The starting design is an 88-residue helical minibinder that settles into no reliable pose on its target, a pentapeptide repeat-containing protein from Thermomonosporaceae. All structures and changes in binding described here are predicted, not measured.

Target: MDVRQIRHATILLPSDDPGQRTRGDQPPARGDITDLHVHGADWSRLQATERRISGCHLTNVSLAQAHLEDARVTNTRFTDCDLASARWTNLKLDRCAFSGTRLTGLHATGSLAFLDCTLREATIEDSRLDGAVFADCPMPQTQLARTTMRGADLRGSGLTGLAGAACLAGAIIEGSQIPQLTEAFLADLDIKVEP

Starting design: LSPEEMAAIQQKLVDEIGLILIKLVLMVLKLKKGEPIDREEFERQKRKYEEHESSPEKRRLMNKDAKGYLKVAGKQLKKVEKLIKENN

Predicted starting complex, target first:
């Protein structure tokens, strides 16, 4: 089933199980992908190289193994999505939101920038994010595992409830983030601070 | 001191001690993996910890958070020393 945008989207939902993904709701084969509200779609291996994804609301959508090289993603929400093993080269994400979304196997080659994004309860695993930029990107309750971030710039990004803080070894932070990072390390190690 | 000046001093101490703690925790994690640490940096953090621990002036100005972080930093410092001996 195709999803079509009329202003802020009108969704034609299939009668299938809401937790199941289908391949019927595919984006345009060429051109920009704009103003779509999509639920339960299998967009795995999406070819988005040099394309824009803008103003979309994606819920329970698989973008596994998507090709996002030289792409721009703006004003787009990802809720309970899967971006495992997607190709991330020279990618810029601006004003995006990730809620409950898996970002596994990211290898940032070239530039990778998240600008004014929110990563709520996201999972970033098995990734190489060295030198990536997270400018003004709050990450409440986000989990990092088996991920390198040497030289990554997180200044201006809230780290409340971050898990896996050791992954930030070598990253760039600012002084205002030290208390949140300290608490994240204490929580990771189950260290209790008593008065 | 004004309330604003006192709060700034207290926040500075929280940040300084929090950074000592973070660096010591990262050293503990490296040593647990059998990786070497920068011994000069460890001695630098140890001196910074001792400067805060032994300063009556700084201790009087510490709020609850700073005091708690200092206590944990001391525990992590001892753990680094223990792991260095175990890994030699």
């Amino acid at each position: 089933m195709d999803v079509r945008q009329i202003r802020h989207a009108t969704i034609l939902l299939p009668s299938d199980d809401p937790g199941q993904r289908t391949r019927g709701d595919q984006p345009p084969a060429r051109g920009d992908i704009t103003d779509l509200h999509v639920h339960g779609a299998d967009w795995s291996r999406l070819q988005a190289t040099e394309r824009r994804i803008s103003g979309c609301h994606l819920t329970n959508v698989s973008l596994a193994q998507a090709h996002l090289e030289d792409a721009r993603v703006t004003n787009t929400r990802f809720t309970d999505c899967d971006l495992a093993s997607a190709r991330w080269t020279n990618l810029k994400l601006d004003r995006c939101a990730f809620s409950g979304t898996r970002l596994t196997g990211l290898h940032a080659t070239g530039s990778l920038a998240f600008l004014d994004c929110t990563l709520r309860e996201a999972t970033i695993e098995d990734s190489r994010l060295d030198g990536a930029v997270f400018a003004d990107c709050p990450m409440p309750q986000t989990q990092l595992a088996r991920t390198t971030m040497r030289g990554a710039d997180l200044r201006g990004s809230g780290l409340t409830g971050l898990a896996g803080a050791a992954c930030l070894a070598g990253a760039i932070i600012e002084g205002s983030q030290i208390p949140q990072l300290t608490e994240a390390f204490l929580a990771d190690l189950d260290i209790k601070v008593e008065p | 001191l004004s309330p604003e000046e006192m709060a700034a001093i207290q926040q500075k101490l929280v940040d300084e001690i929090g950074l000592i703690l973070i660096k010591l925790v990262l050293m503990v994690l490296k040593l647990k993996k059998g990786e070497p640490i920068d011994r000069e940096e460890f001695e630098r953090q140890k001196r910074k910890y001792e400067e805060h621990e032994s300063s009556p002036e700084k201790r009087r100005l510490m709020n609850k958070d700073a005091k708690g972080y200092l206590k944990v930093a001391g525990k992590q410092l001892k753990k680094v020393e223990k792991l260095i001996k175990e890994n030699n």

Each candidate makes replacements in the working design, the best binder so far.

## Candidate 1

Problem: Compared with the starting design, does tyrosine 69 to histidine, in helix 4, improve predicted binding?

Solution: No, predicted binding declines. Neither version docks convincingly, so contacts cannot explain why. Tyr69 stays.

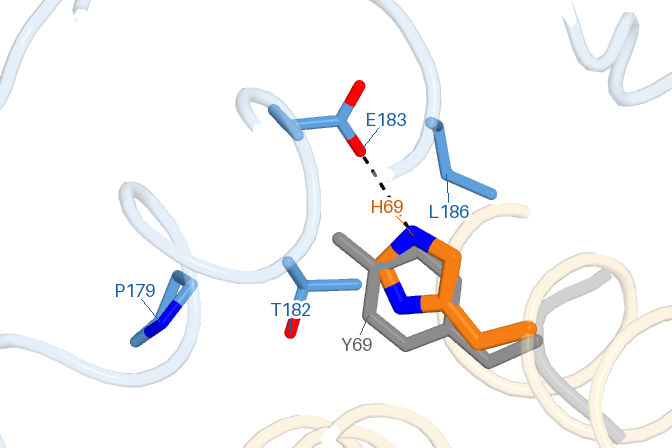
Tyrosine 69 (gray) to histidine (orange), with target Pro179, Thr182, Glu183 and Leu186 (blue). Only one of the repeated predictions is pictured each time, with dashes for its possible hydrogen bonds; some don't hold up in repeat predictions, and the text doesn't count them.

## Candidate 2

Problem: Rate valine 25 to isoleucine, in helix 1, as positive, negative or null for predicted affinity.

Solution: Positive, most likely. The binder now takes a defined pose, with Ile25 against target Phe185 and Leu189. The extra carbon probably helps it reach this hydrophobic patch. Ile25 is carried forward.

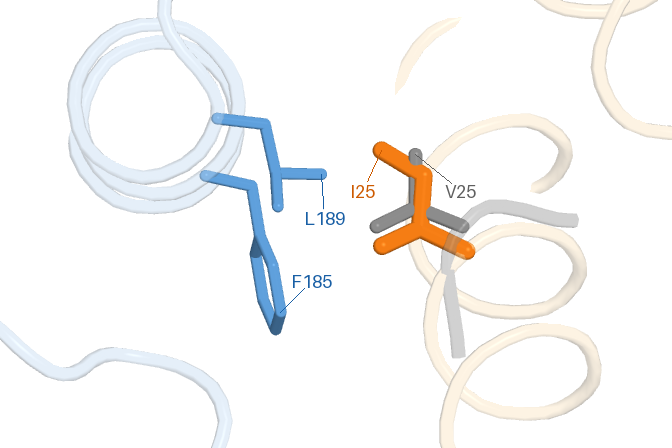
Valine 25 to isoleucine, with target Phe185 and Leu189.

## Candidate 3

Problem: Predict how glycine 18 to phenylalanine (helix 1) with tyrosine 69 to tryptophan affects complex formation.

Solution: It is predicted to be strongly disfavoured. Gly18 grazes target Ile178 and Thr182, while Tyr69 rests on Thr182 and Leu186 and hydrogen-bonds to Glu183. The candidate has no dependable pose. Either larger side chain could crowd the interface, and neither is kept.

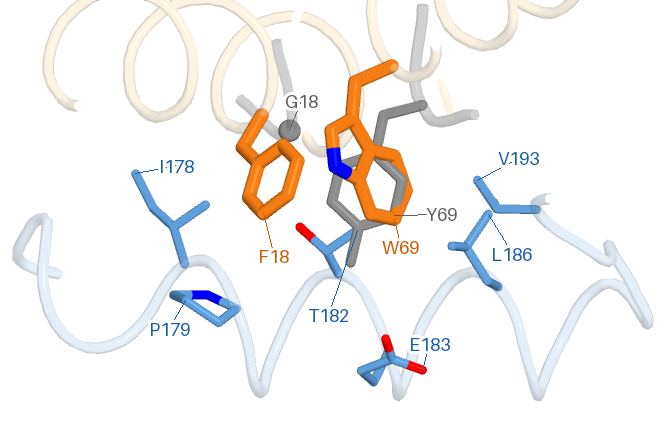
Glycine 18 to phenylalanine and tyrosine 69 to tryptophan, with target Ile178, Thr182, Glu183 and Leu186.

## Candidate 4

Problem: Does leucine 21 to glutamate, in helix 1, improve on the working design?

Solution: No, predicted binding falls sharply. Leu21 lightly touches target Thr182 and Leu186, and with glutamate the docking becomes uncertain. Burying a charge there is probably costly. Leu21 stays.

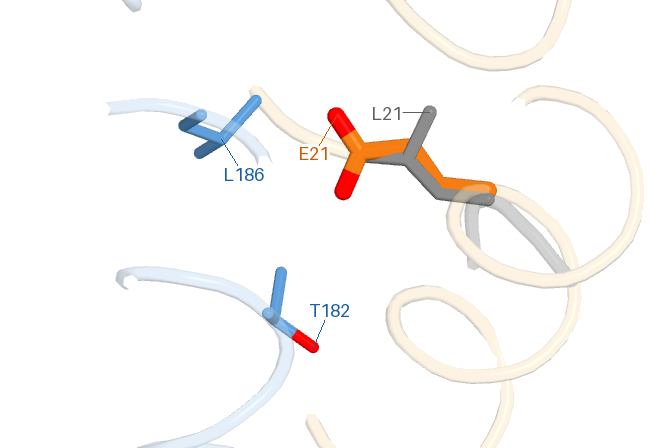
Leucine 21 to glutamate, overlaid on the earlier pose, with target Thr182 and Leu186.

## Candidate 5

Problem: Rate leucine 26 to methionine (helix 1) with aspartate 65 to arginine (helix 4) for affinity.

Solution: The prediction is positive. Met26 keeps leucine's contacts with target Ala166 and Phe185, and Arg65 brushes target Pro179, whereas Asp65 has no lasting contact. Methionine's flexibility or arginine's reach and charge may help, but their effects cannot be separated. Both join the working design.

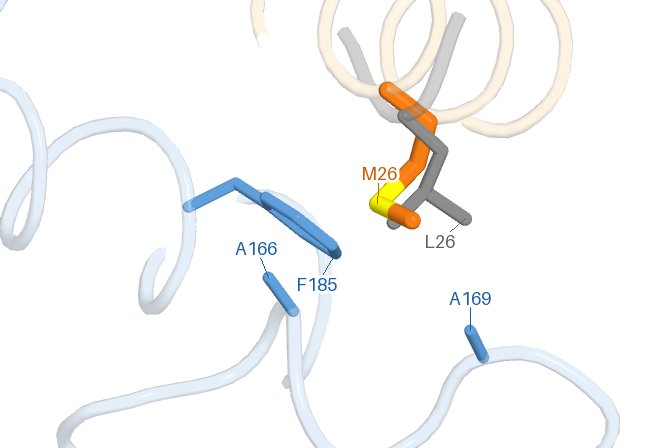
Leucine 26 to methionine, with target Ala166, Ala169 and Phe185.

## Candidate 6

Problem: Predict how leucine 21 to glutamate with isoleucine 25 to methionine affects complex formation.

Solution: It is predicted to be heavily disfavoured. The pose that sets Leu21 near target Thr182 and Leu186, and Ile25 on Phe185 and Leu189, is no longer reliable. Glu21 alone causes a large decline, so methionine's part is unknown. Both are dropped.

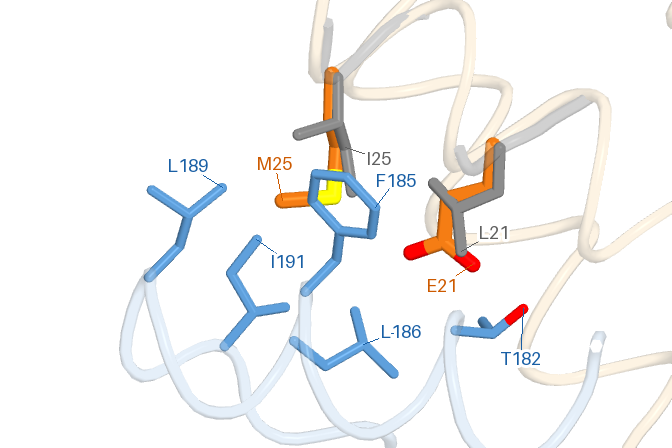
Leucine 21 to glutamate and isoleucine 25 to methionine, overlaid on the earlier pose, with target Thr182, Phe185, Leu186 and Leu189.

## Candidate 7

Problem: Does methionine 26 to serine improve predicted binding?

Solution: No, it declines steeply. Met26 lies against target Ala166 and Phe185, while the serine version finds no clear placement. Serine is probably too short and polar to cover that surface. Met26 stays.

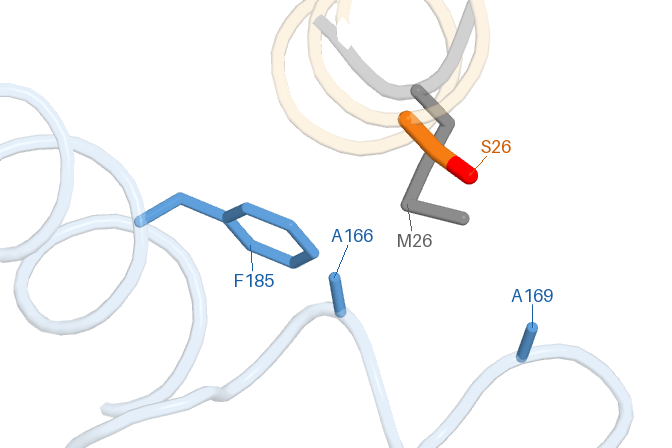
Methionine 26 to serine, with target Ala166, Ala169 and Phe185.

## Candidate 8

Problem: Rate valine 72 to lysine, in helix 4, for predicted affinity.

Solution: Strongly negative, most likely. Val72 sits against target Ile191, and lysine leaves the pose in doubt. A long, charged side chain seems ill suited to this hydrophobic contact. Val72 stays.

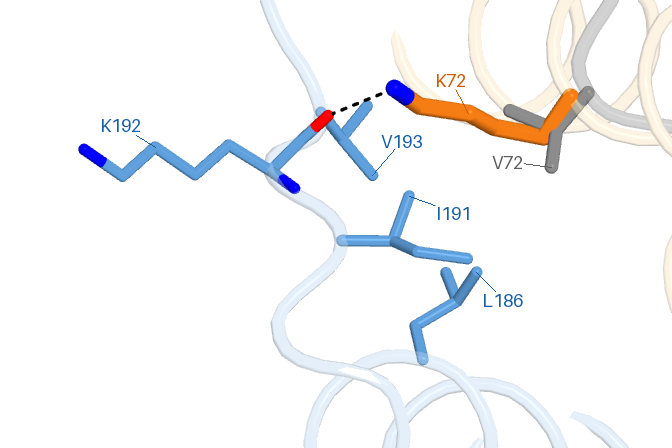
Valine 72 to lysine, with target Leu186, Ile191, Lys192 and Val193.

## Candidate 9

Problem: Predict how glycine 18 to histidine with glutamine 76 to glycine (helix 4) affects complex formation.

Solution: It is predicted to be strongly disfavoured. Gly18 skims target Ile178 and Thr182, and Gln76 just reaches Ile191, but the candidate docks unreliably. Histidine may crowd the interface, or the new glycine may loosen its helix. Neither is kept.

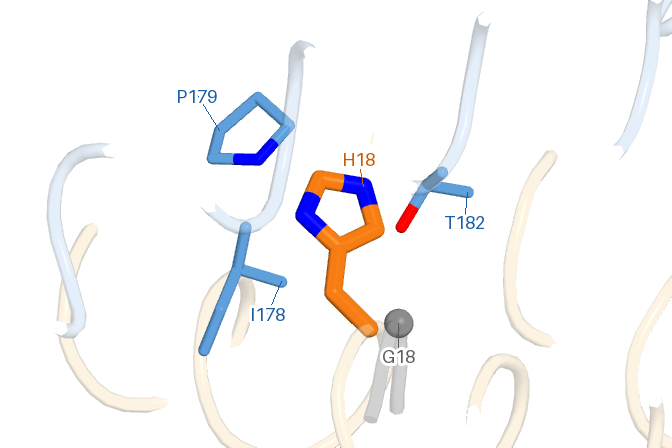
Glycine 18 to histidine, with target Ile178, Pro179 and Thr182.

## Candidate 10

Problem: Does methionine 26 to tyrosine improve on the working design?

Solution: No, predicted binding declines. Tyr26 meets target Ala169 instead of Ala166 and Phe185, and binder Val72 shifts from target Ile191 to Val193. The rigid ring may nudge the binder out of position. Met26 stays.

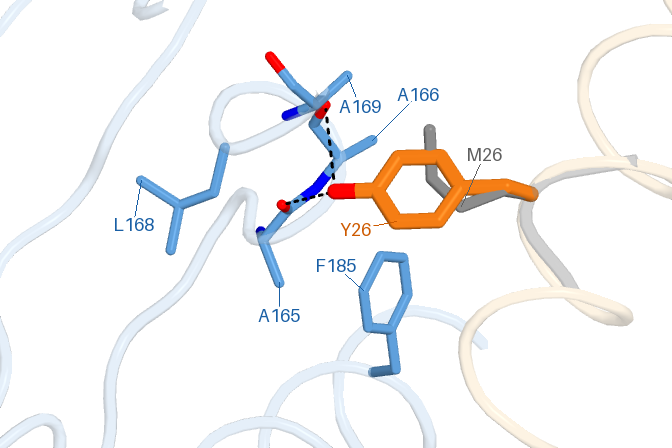
Methionine 26 to tyrosine, with target Ala166, Ala169 and Phe185.

## Candidate 11

Problem: Rate leucine 19 to valine, in helix 1, for predicted affinity.

Solution: Negative, most likely. Valine presses on target Ile178, which leucine only grazes, so the contacts do not explain the decline. Valine's lower helix propensity might. Leu19 stays.

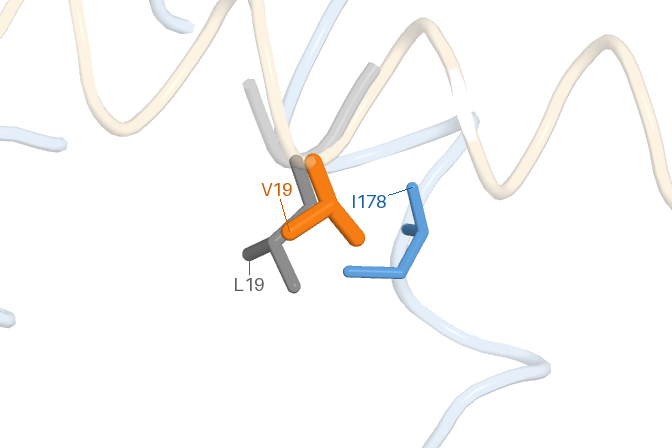
Leucine 19 to valine, with target Ile178.

## Candidate 12

Problem: Predict how leucine 19 to isoleucine affects complex formation.

Solution: It is predicted to be disfavoured, although Ile19 meets target Ile178 more fully and binder Tyr69 gains packing against target Glu183. Like valine, isoleucine branches next to the backbone, which may suit this helical position poorly. Leu19 stays.

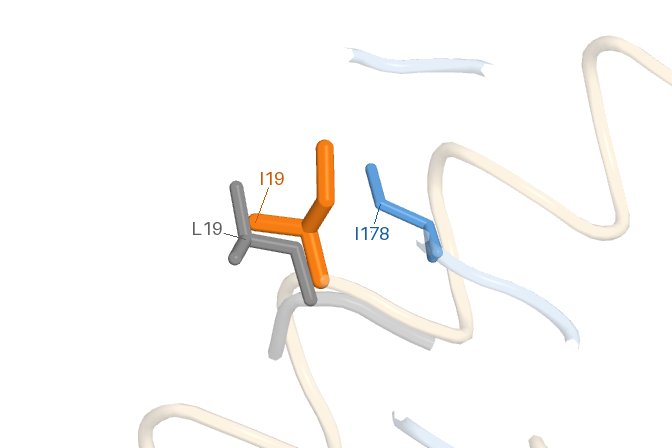
Leucine 19 to isoleucine, with target Ile178.

## Candidate 13

Problem: Does tyrosine 69 to alanine improve predicted binding?

Solution: No, it drops greatly. Tyr69 leans on target Thr182 and hydrogen-bonds to Glu183. Alanine has neither ring nor hydroxyl, which probably explains why no convincing pose remains. Tyr69 stays.

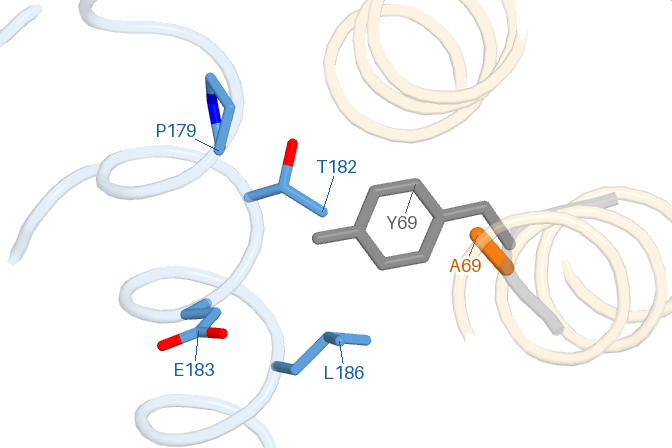
Tyrosine 69 to alanine, with target Pro179, Thr182, Glu183 and Leu186.

## Candidate 14

Problem: Rate proline 3 to glutamate, in helix 1, for predicted affinity.

Solution: Null, most likely. Neither residue makes lasting contact with the target, which fits the lack of effect. Pro3 stays.

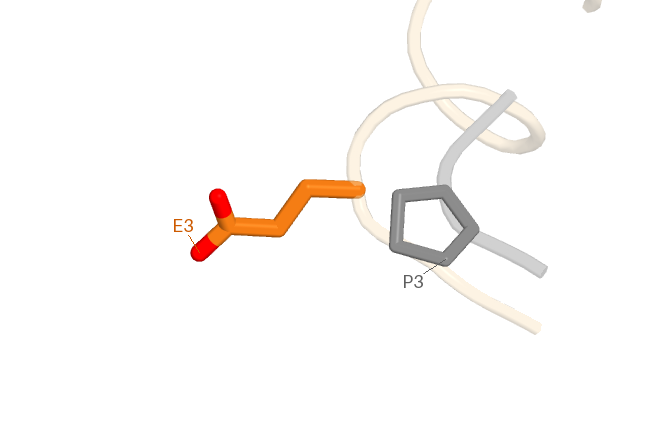
Proline 3 to glutamate, with no target residue close enough to show.

## Candidate 15

Problem: Predict how leucine 24 to phenylalanine (helix 1) with lysine 71 to serine (helix 4) affects complex formation.

Solution: It is predicted to be essentially unaffected. Neither position consistently engages the target before or after, presumably because both point away from it. The working design is unchanged.

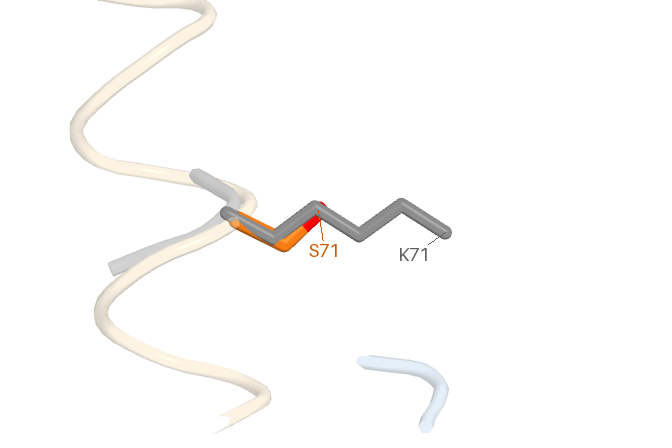
Lysine 71 to serine, with no target residue close enough to show.

## Candidate 16

Problem: Does aspartate 15 to glutamate, in helix 1, improve on the working design?

Solution: Yes, predicted binding improves greatly. Asp15 only skims target Gly175, Ile178 and Pro179, whereas Glu15 settles against Gly175 and Pro179. Binder Val14, Leu21 and Tyr69 also gain packing against target Pro179, Thr182 and Glu183, respectively. The charge is unchanged, so the extra methylene probably supplies the reach for a closer fit. Glu15 is carried forward.

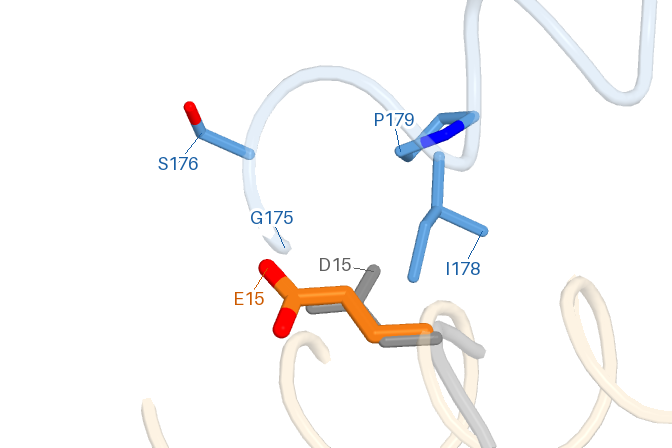
Aspartate 15 to glutamate, with target Gly175, Ser176, Ile178 and Pro179.

## Candidate 17

Problem: Rate methionine 26 to lysine for predicted affinity.

Solution: Negative, most likely. Met26 now contacts target Ala169 and Phe185, and lysine retains only Phe185. Binder Leu21 and Val72 gain contacts with target Leu186 and Val193, respectively, but these apparently cannot offset a charge beside a nonpolar patch. Met26 stays.

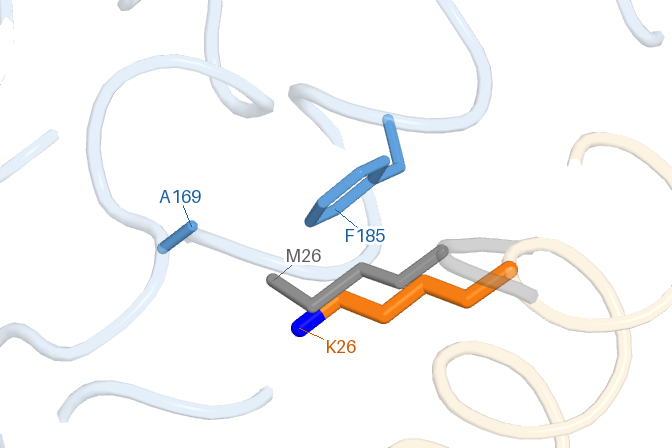
Methionine 26 to lysine, with target Ala169 and Phe185.

## What the target wants

Candidate 16 ranks best overall, with predicted binding far better than the start. It carries aspartate 15 to glutamate, valine 25 to isoleucine, leucine 26 to methionine and aspartate 65 to arginine, and its interface is modelled with confidence.

Final design: LSPEEMAAIQQKLVEEIGLILIKLIMMVLKLKKGEPIDREEFERQKRKYEEHESSPEKRRLMNKRAKGYLKVAGKQLKKVEKLIKENN

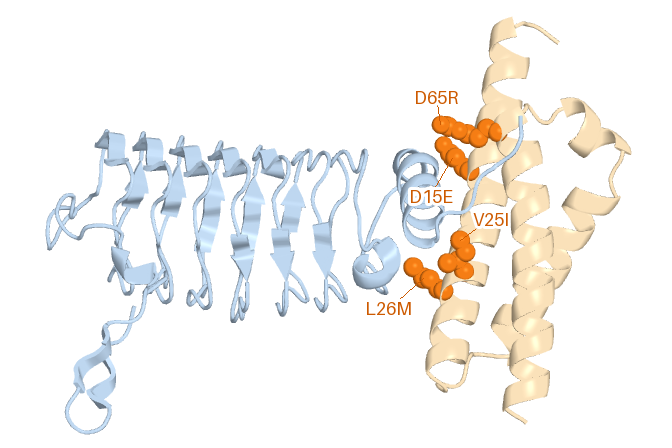
The final complex, with the target pale blue, the binder pale orange and side chains that differ from the start as orange spheres.

The predictions favour a largely hydrophobic face built from binder helices 1 and 4. Ile22, Ile25 and Met26 gather around target Phe185, with Ile22 also meeting Leu181 and Thr182. Isoleucine outranks valine at position 25, and flexible, nonpolar methionine outranks serine, tyrosine and lysine at 26.

Earlier in helix 1, they favour glutamate's length at 15, reaching target Gly175 and joining binder Val14 on target Pro179. Leucine is preferred at 19, against target Ile178, and at 21, against Thr182. In helix 4, they favour tyrosine at 69, which packs on target Thr182, Glu183 and Leu186 and hydrogen-bonds to Glu183, and nonpolar valine at 72, against target Ile191.

The predictions argue against glutamate at 21, lysine at 72, valine or isoleucine at 19, and histidine or alanine at 69. Bulk at 18 also looks risky, though it is only tested alongside other replacements. The replacements at 3, 24 and 71, outside the modelled interface, make little difference.